# A nanobody against a SUKH-3 immunity protein

The target is a SUKH-3 immunity protein from a Planctomycetia toxin-antitoxin system: MSLAFENGTSPAANFVRDSLAQCERGLQKSAALGVEALIRGELADVWDECSLAGWDGYNALPVTWDSLNLAEQFLRSLPLGSPLPSLGAEPDGHVTMEWGRRPRRRLSISFSPDGELHYAALTGPGRTCGSEPFLGEVPETIMRLIRQVA

The starting binder is a nanobody, numbered sequentially along its chain: QVQLQESGGGLVQAGESLRLSCAASGGTFSNYAMGWFRQAPGKEREFVASIDWSDGRTYAMDFVKGRFTISRDNSKNTLYLQMNSLKPEDTAVYYCAALRSLIVKKTEDGYDYWGQGTQVTVSS

Predicted structure:
């Protein structure tokens, strides 16, 4: 995400102060809108592209609405300013999310239509996996992993 | 509990217009898509149009695009469907529905709330 502050290089003192105040308000608003944009963009694309049988060119199951809706609710429950994931789907019809860009520091979550979040993480020397029910808030275990890998 | 109540249906001649209303109560809809489905006799319920309640963006199926307009009045918690240039194939029971999502969902499964329906009959 490009920050609005990147274009705020003003030589005038009054202009710089006013521009910084605008950038701060814009960054807070942009962080909140970032989740909505992710839902309306990437998550909607997953729904449009992966909700038909065979969407992967082989024998993938369609992404179910329950998996997609769980992912949407999860995204809306992320604390403001949290690192945002990339979105995808698995051949079993589950929406997925991934954090991290390094091969040994990554978190993947699969969104089961039964309300379970199945996660796997590489944390450098370690690895962990498990599942957590989604109960309206991001589980603490998952939040710790997001912070570790992002 | 959210409740939805449709009104404005009736019998009209082909080429005429009707405006359907859907009064919503019992909750807030800021994270909802609100929309219309219809069901002709012997057919499955089909998606017609929806509106994102918070930002007002709309989506309508091609078979009604240009003829039907969906809109909302946030102050009255009311959804509208303006139906122009009605055709006999538009004859159906029209249902108001609500979905807690920002994603356009064109199938009835998973919608959270439904109205009782209002009959629209278009004679030739």
């Amino acid at each position: 995400m490009s920050l609005a502050f990147e274009n705020g290089t003003s030589p005038a003192a009054n202009f710089v102060r006013d521009s910084l105040a605008q950038c701060e308000r814009g960054l807070q608003k942009s962080a909140a809108l970032g989740v909505e944009a992710l839902i309306r963009g990437e998550l909607a694309d997953v729904w449009d592209e992966c909700s038909l049988a065979g969407w992967d060119g082989y024998n993938a199951l369609p992404v179910t609405w329950d998996s997609l809706n769980l992912a949407e609710q999860f995204l809306r429950s992320l604390p403001l300013g949290s690192p945002l994931p990339s979105l995808g789907a698995e051949p079993d019809g589950h929406v997925t999310m991934e954090w991290g860009r390094r091969p040994r520091r990554r978190l993947s979550i699969s969104f089961s239509p039964d309300g379970e979040l199945h996660y796997a993480a590489l944390t450098g020397p370690g690895r962990t996996c498990g599942s957590e029910p989604f109960l309206g808030e991001v589980p603490e275990t998952i939040m710790r992993l997001i912070r570790q890998v992002a | 509990q959210v409740q939805l109540q449709e009104s404005g249906g009736g019998l009209v001649q082909a080429g005429e217009s009707l405006r359907l209303s859907c009064a919503a109560s019992g909750g807030t809809f800021s994270n909802y898509a609100m929309g219309w489905f219809r069901q002709a006799p012997g057919k499955e319920r089909e998606f017609v149009a929806s509106i994102d309640w918070s930002d007002g963006r709309t989506y309508a199926m091609d078979f009604v695009k240009g003829r039907f307009t969906i809109s909302r009045d946030n102050s009255k918690n009311t959804l509208y469907l303006q139906m122009n240039s009605l055709k006999p194939e538009d004859t159906a029971v029209y249902y108001c529905a609500a979905l807690r999502s920002l994603i356009v969902k064109k199938t009835e499964d998973g919608y959270d709330y439904w109205g009782q329906g209002t009959q629209v009959t278009v004679s030739s």

The site is helical. The target's Ile39, Leu43, Ala44, Trp47, Trp65 and Leu68 form a hydrophobic patch, accompanied by polar Glu36, Arg40, Asn69, Glu72, Gln73 and Arg76. The binder's CDR3 covers the patch, CDR2 faces Arg40, and CDR1 reaches Arg76.

All structures and binding effects here come from computation, not measurement. Each design adds substitutions to the working design, the best one so far.

## Around Arg40

The binder's Arg57 sits near a like charge, the target's Arg40. Its Leu102 packs against the target's Glu36, Ile39 and Arg40, and hydrogen-bonds to Glu72 through its backbone. Is it correct to say that R57K with L102F outperforms the starting design?

No, it is predicted to underperform badly, and no reliable pose emerges. Lysine keeps the positive charge, while phenylalanine may be too broad for leucine's place. Either substitution could be responsible.

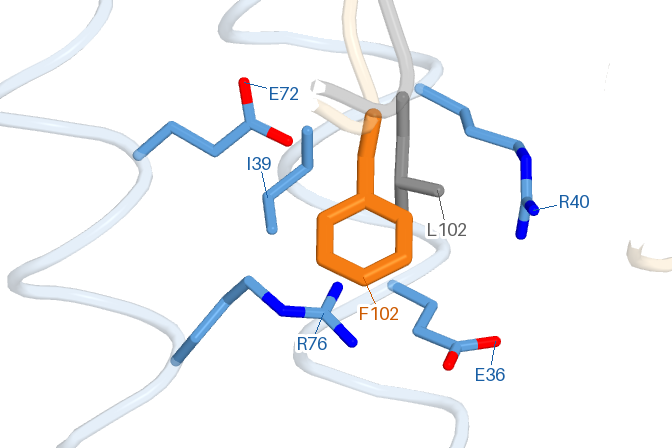
L102F is laid onto the earlier pose, with the old side chain gray, the new one orange, and target residues including Glu36, Ile39 and Arg40 blue. Dashes in these pictures mark polar contacts in a single prediction; the discussion ignores those that don't recur across predictions.

The binder's Asp55 forms a salt bridge with the target's Arg40, and its Lys105 rests on the target's Trp65. Does D55W with K105V retain, exceed or fall short of the starting design's binding?

It falls far short in the prediction, with no dependable placement. Tryptophan may crowd the space near Arg40, and short, branched valine may cover Trp65 poorly.

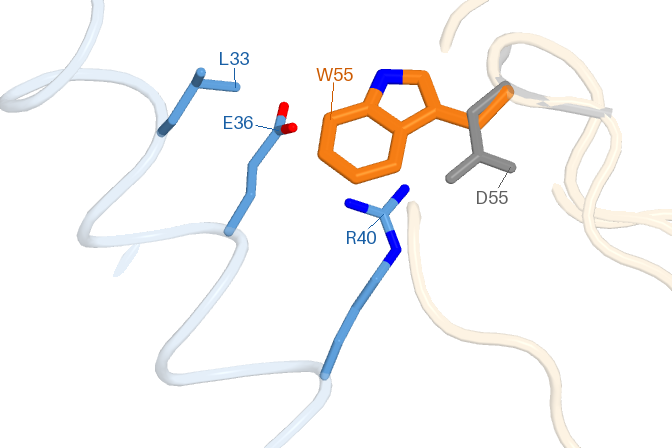
D55W is overlaid on the earlier pose near the target's Leu33, Glu36 and Arg40.

Next to Leu102, which lies against the target's Ile39 and Arg40, the binder's Ile103 touches all six residues of the hydrophobic patch. Are L102W and I103T good or bad for binding?

Very bad, by prediction, and the binder's position becomes uncertain. Tryptophan adds considerable bulk, while threonine brings a hydroxyl into nonpolar surroundings, where it probably cannot replace its hydrogen bonds to water.

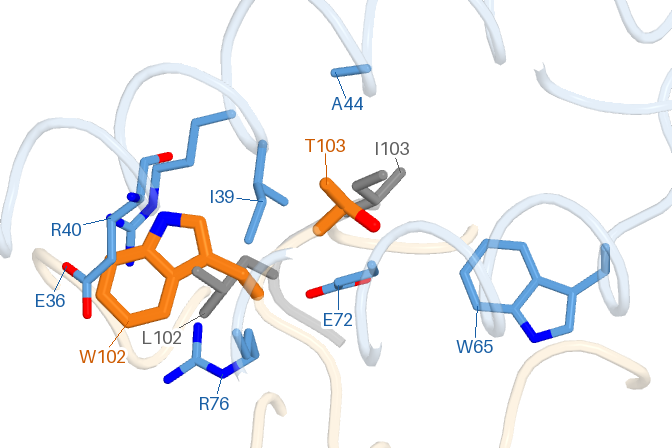
L102W and I103T are placed on the earlier pose among the target's Ile39, Arg40, Ala44 and Trp65.

## Along Trp65 and its neighbours

The binder's Arg100 only grazes the target's Asn69 and Gln73, while Lys105 lies on Trp65. Which direction does binding move with R100Y and K105Q?

Predicted binding moves upward. Tyr100 packs against Gln73, Gln105 keeps the Trp65 contact, and the backbone of the binder's Val104 gains a hydrogen bond to the target's Trp47. The ring may offer a better packing surface than flexible arginine, and two positive charges disappear, but the credit belongs to the pair. This becomes the working design.

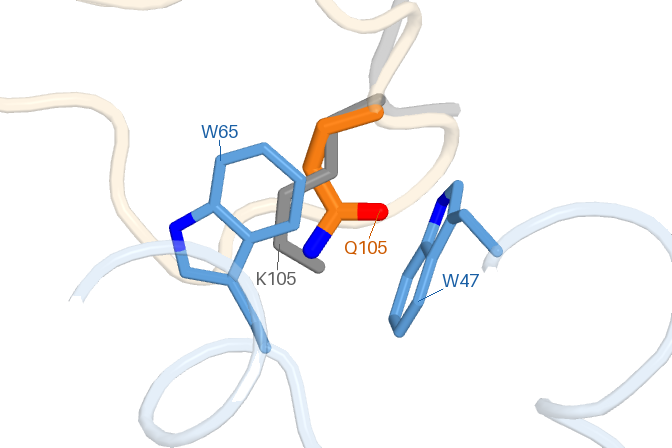
K105Q is shown beside the target's Trp47 and Trp65.

The binder's Ser101 touches the target's Trp65 and hydrogen-bonds to Glu72, which also holds the Leu102 backbone. Would S101K with L102Y compromise the binder's hold?

Yes, severely, according to a model that finds no convincing pose. Lysine might seem a natural partner for Glu72, but it needs much more room than serine, and tyrosine again puts a ring at 102.

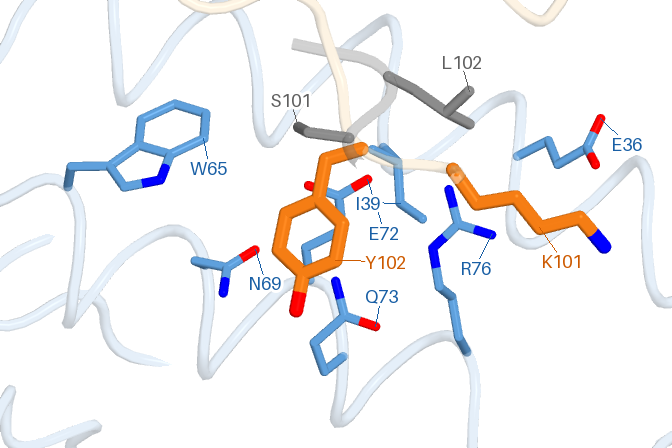
S101K and L102Y are overlaid on the earlier pose near the target's Ile39, Trp65 and Glu72.

The binder's Gln105 lies against the target's Trp65, which its Gly110 just brushes. Is it correct that Q105N with G110F beats the working design?

No, computed binding is far worse, and the pose is unreliable. Asparagine shortens the reach toward Trp65, and replacing glycine may forbid a backbone shape the loop needs.

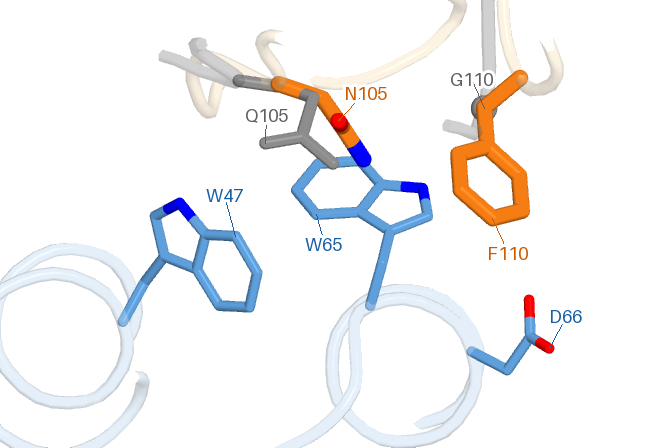
Q105N and G110F are shown with the target's Trp47, Trp65 and Asp66.

The binder's Leu99 and Ser101 both contact the target's Trp65, with the serine also bonded to Glu72. Does L99A with S101E retain, exceed or fall short of the working design's binding?

It is expected to fall far short, and the complex cannot be modelled with confidence. Alanine removes nonpolar surface, while glutamate would put a negative charge beside Glu72.

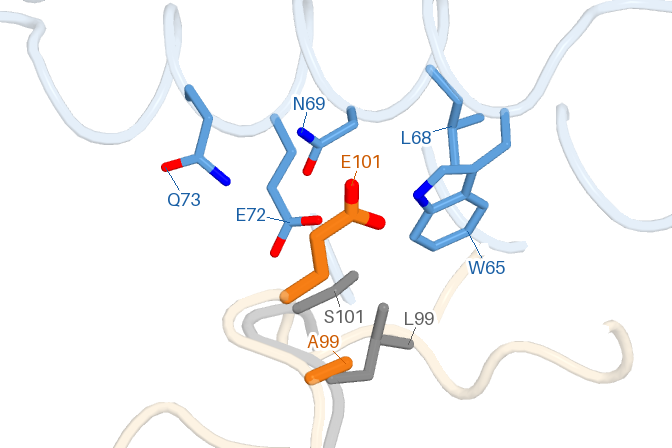
L99A and S101E are laid onto the earlier pose near the target's Trp65, Asn69 and Glu72.

## The hydrophobic patch, Arg40 and Glu72

The binder's Asp55 still pairs with the target's Arg40, and Ile103 still spans the hydrophobic patch. Are D55S and I103L good or bad for binding?

Good, the prediction says, and this becomes the working design. Ser55 hardly reaches Arg40, but the binder's Ser54 now hydrogen-bonds to it, Asp52 keeps its salt bridge, and Arg57 no longer sits so close. Leu103 touches the same patch except for Trp47. Relief of charge repulsion or a more comfortable leucine fit may explain the gain. Notice that a design can lose a salt bridge and still be predicted to improve.

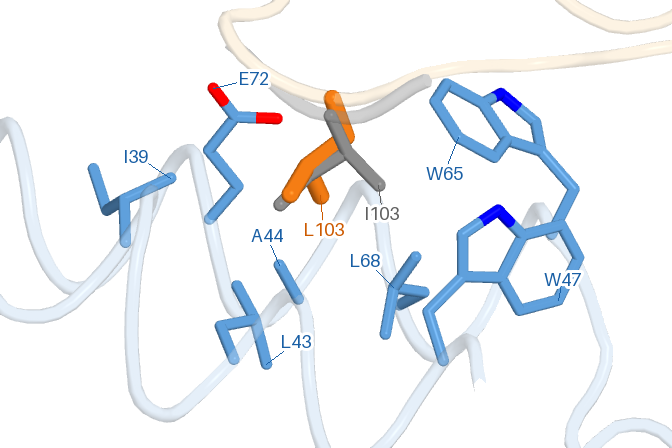
I103L is shown among the target's Ile39, Leu43, Ala44, Trp47, Trp65 and Leu68.

The binder's Leu99 continues to lean on the target's Trp65, and Ser101 to bond with Glu72. Which direction does binding move with L99F and S101T?

Steeply downward in the model, leaving no trustworthy pose. Threonine keeps the hydroxyl, so either its extra methyl or the ring at 99 may upset a close fit.

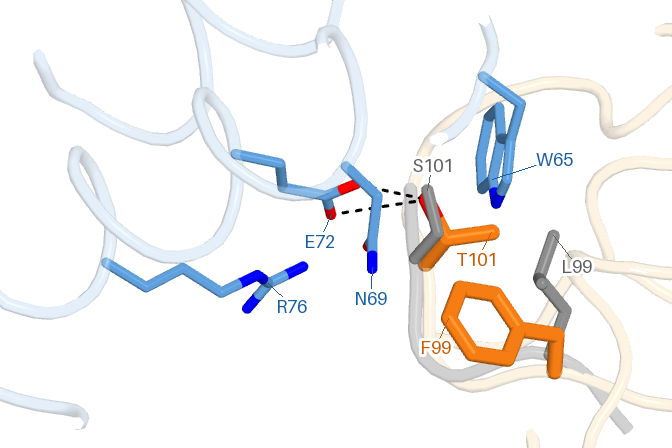
L99F and S101T are shown near the target's Trp65, Asn69 and Glu72.

The binder's Arg57 now only skims the target's Arg40, while Ser101 sits between Trp65 and Glu72. Would R57N with S101D compromise the hold?

Yes, the predicted loss is large, and no clear binding mode remains. Aspartate beside Glu72 is the likelier cause, through repulsion, although Arg57 could have a role its contacts do not reveal.

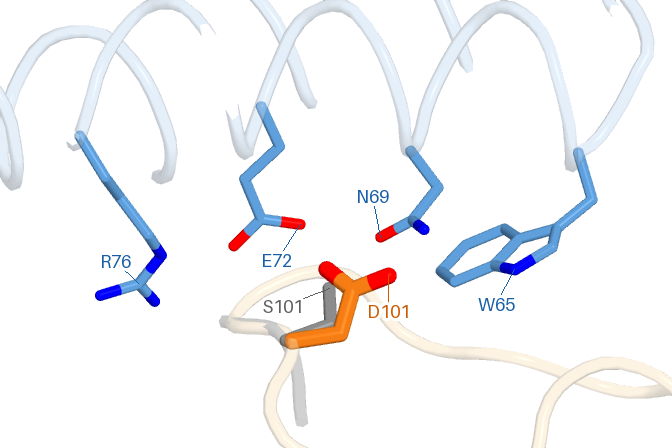
S101D is overlaid on the earlier pose beside the target's Trp65, Asn69 and Glu72.

## Beside Trp47 and Trp65

In the working design, the binder's Gln105 and Asp109 both press against the target's Trp65. Is it correct that Q105G with D109S does better?

No, its predicted binding is much worse. Gly105 makes no lasting contact, and Ser109 scarcely meets Trp65. The binder's Lys106 gains a salt bridge to the target's Asp48, but Asn31 and Ser54 lose their hydrogen bonds to the target's Arg76 and Arg40, and Tyr100 leaves Gln73. Removing support at Trp65 seems to shift the whole binder.

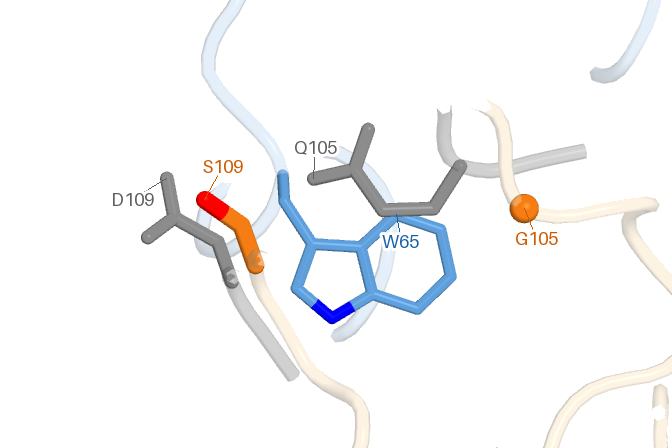
D109S and Q105G are shown by the target's Trp65, with the old binder laid onto the new pose.

The binder's Leu99 contacts the target's Trp65, and Val104 bonds to Trp47 through its backbone. Does L99S with V104I retain, exceed or fall short of the working design's binding?

The computed result falls far short, without a credible pose. Serine gives up leucine's nonpolar contact. Isoleucine keeps the same backbone groups, so the contacts offer no clear account of its part.

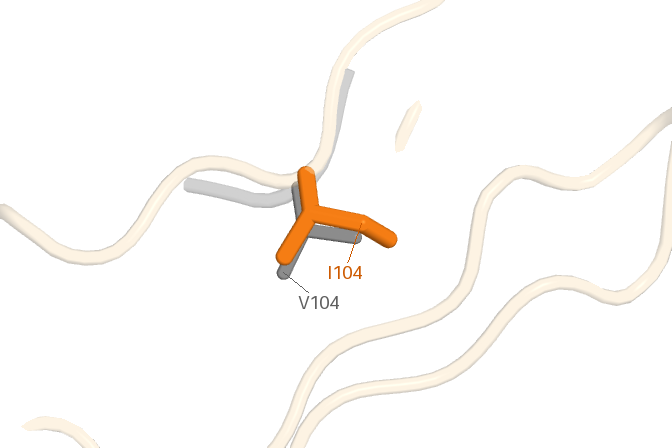
V104I is shown with no target residue close enough to be drawn.

The binder's Ser54 hydrogen-bonds to the target's Arg40, while Leu99 packs against Trp65. Are S54L and L99F good or bad for binding?

They are predicted to be very bad, and the placement is unreliable. Leucine has no hydroxyl to offer Arg40. At 99, both smaller and larger residues have now accompanied losses, suggesting that leucine's size and shape matter.

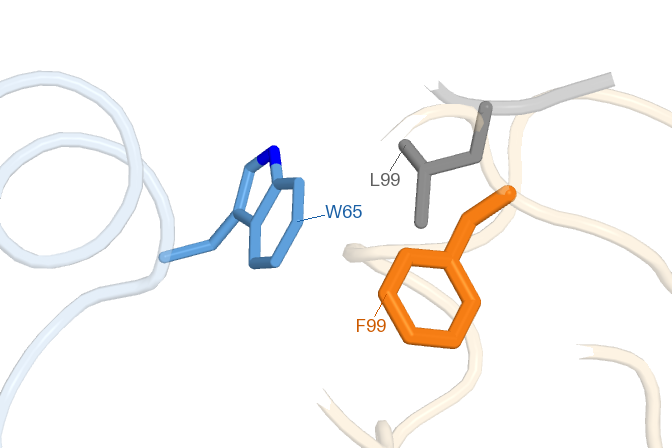
L99F is shown beside the target's Trp65.

The binder's Val104 holds the target's Trp47 by its backbone, and Gln105 lies on Trp65. Which direction does binding move with V104L and Q105I?

Predicted binding moves sharply downward. Ile105 reaches both tryptophans, and Tyr100 gains contact with the target's Arg76. However, Leu104 has no steady contact, Ser101 and Asp109 stop packing against Trp65, and Asn31 loses its bond to Arg76. The loop probably rearranges, making the added hydrophobic contact a poor trade.

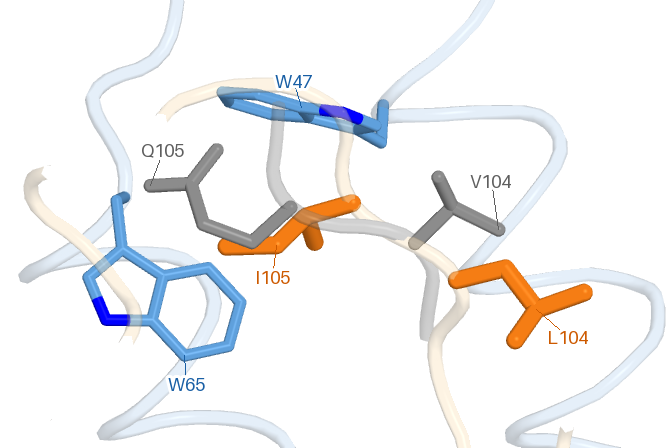
V104L and Q105I are shown with the target's Trp47 and Trp65.

## From Ile39 across to Glu72

The binder's Ser55 lies just within reach of the target's Arg40, and Leu102 nestles against Glu36, Ile39 and Arg40. Would S55I with L102F compromise the hold?

Yes, the expected damage is severe, with no well-defined pose. Every design with an aromatic residue at 102 has behaved this way, which points to limited room, though bulky, nonpolar isoleucine may also suit 55 poorly.

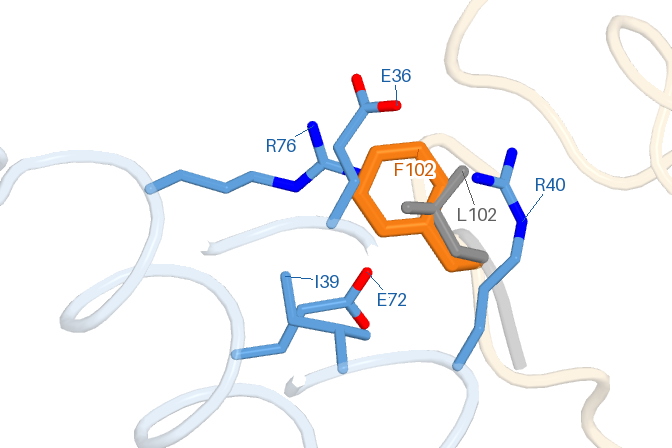
L102F is placed on the earlier pose near the target's Glu36, Ile39 and Arg40.

The binder's Leu103 touches the target's Ile39, Leu43, Ala44, Trp65 and Leu68, and Asp109 adjoins Trp65. Is it correct that L103V with D109I outperforms the working design?

No, it underperforms greatly in the model and cannot be placed reliably. Valine, like threonine, may be too short to fill the space that isoleucine and leucine occupy. Losing aspartate could also disturb the loop.

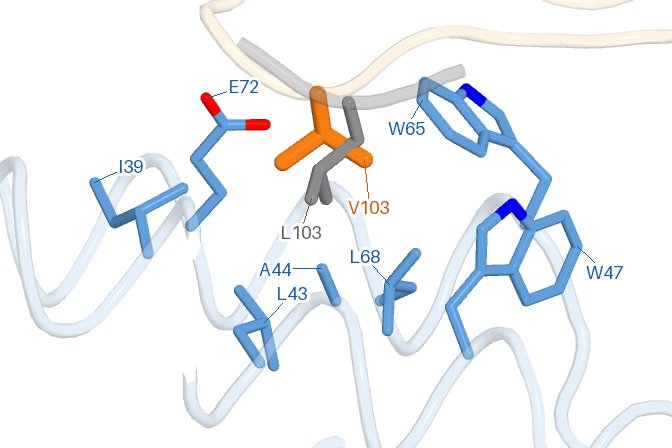
L103V is overlaid on the earlier pose among the target's Ile39, Leu43, Trp65 and Leu68.

The binder's Ser101 bonds to the target's Glu72, and both it and Gln105 touch Trp65. Does S101D with Q105N retain, exceed or fall short of the working design's binding?

It falls far short by prediction, again with an uncertain pose. Each substitution has already accompanied a large loss with a different partner, consistent with repulsion at Glu72 and too little reach at Trp65.

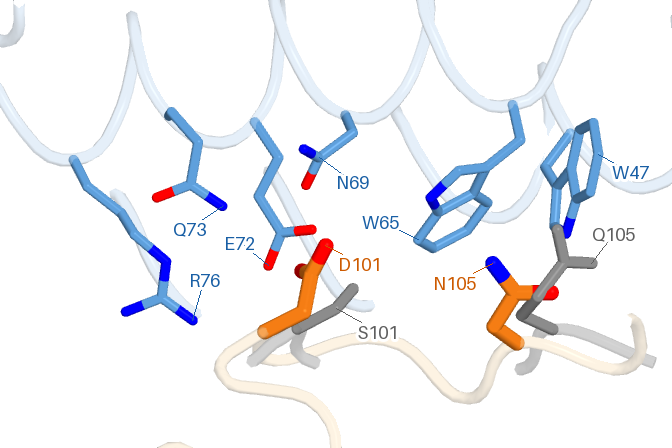
S101D and Q105N are laid onto the earlier pose near the target's Trp47, Trp65 and Glu72.

## The interface as a whole

The best design carries D55S, R100Y, I103L and K105Q. It is predicted to bind far better than the start, with a confidently modelled interface.

Its sequence is: QVQLQESGGGLVQAGESLRLSCAASGGTFSNYAMGWFRQAPGKEREFVASIDWSSGRTYAMDFVKGRFTISRDNSKNTLYLQMNSLKPEDTAVYYCAALYSLLVQKTEDGYDYWGQGTQVTVSS

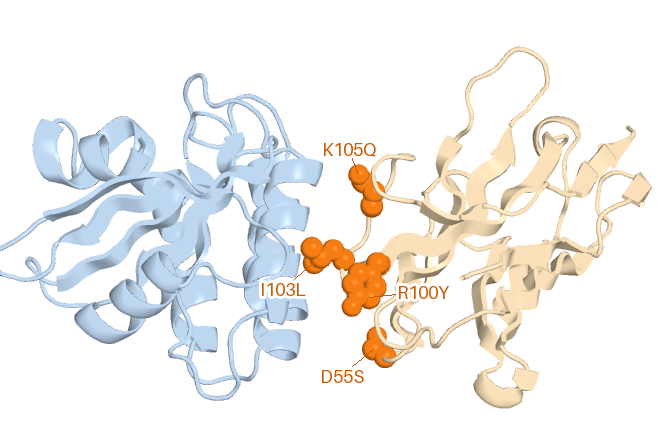
The final complex shows the target in pale blue and the binder in pale orange, with side chains that differ from the start as orange spheres.

So what does this target want? Substitutions always came in pairs, so preferences at single positions remain inferences. The predictions favor a CDR3 with leucine at 102 against the target's Ile39, leucine at 103 in the hydrophobic patch, and small Ser101 bonded to Glu72. The binder's Leu99, Gln105 and Asp109 surround the target's Trp65, Tyr100 meets Gln73, and the Val104 backbone bonds to Trp47. Outside CDR3, they favor the binder's Asp52 and Ser54 facing Arg40, a small polar residue at 55, and Asn31 against Arg76.

They argue against aromatic rings at 102, larger or charged residues at 101, resizing 99, shortening 103 or 105, enlarging 104, and adding hydrophobic bulk at 54 or 55.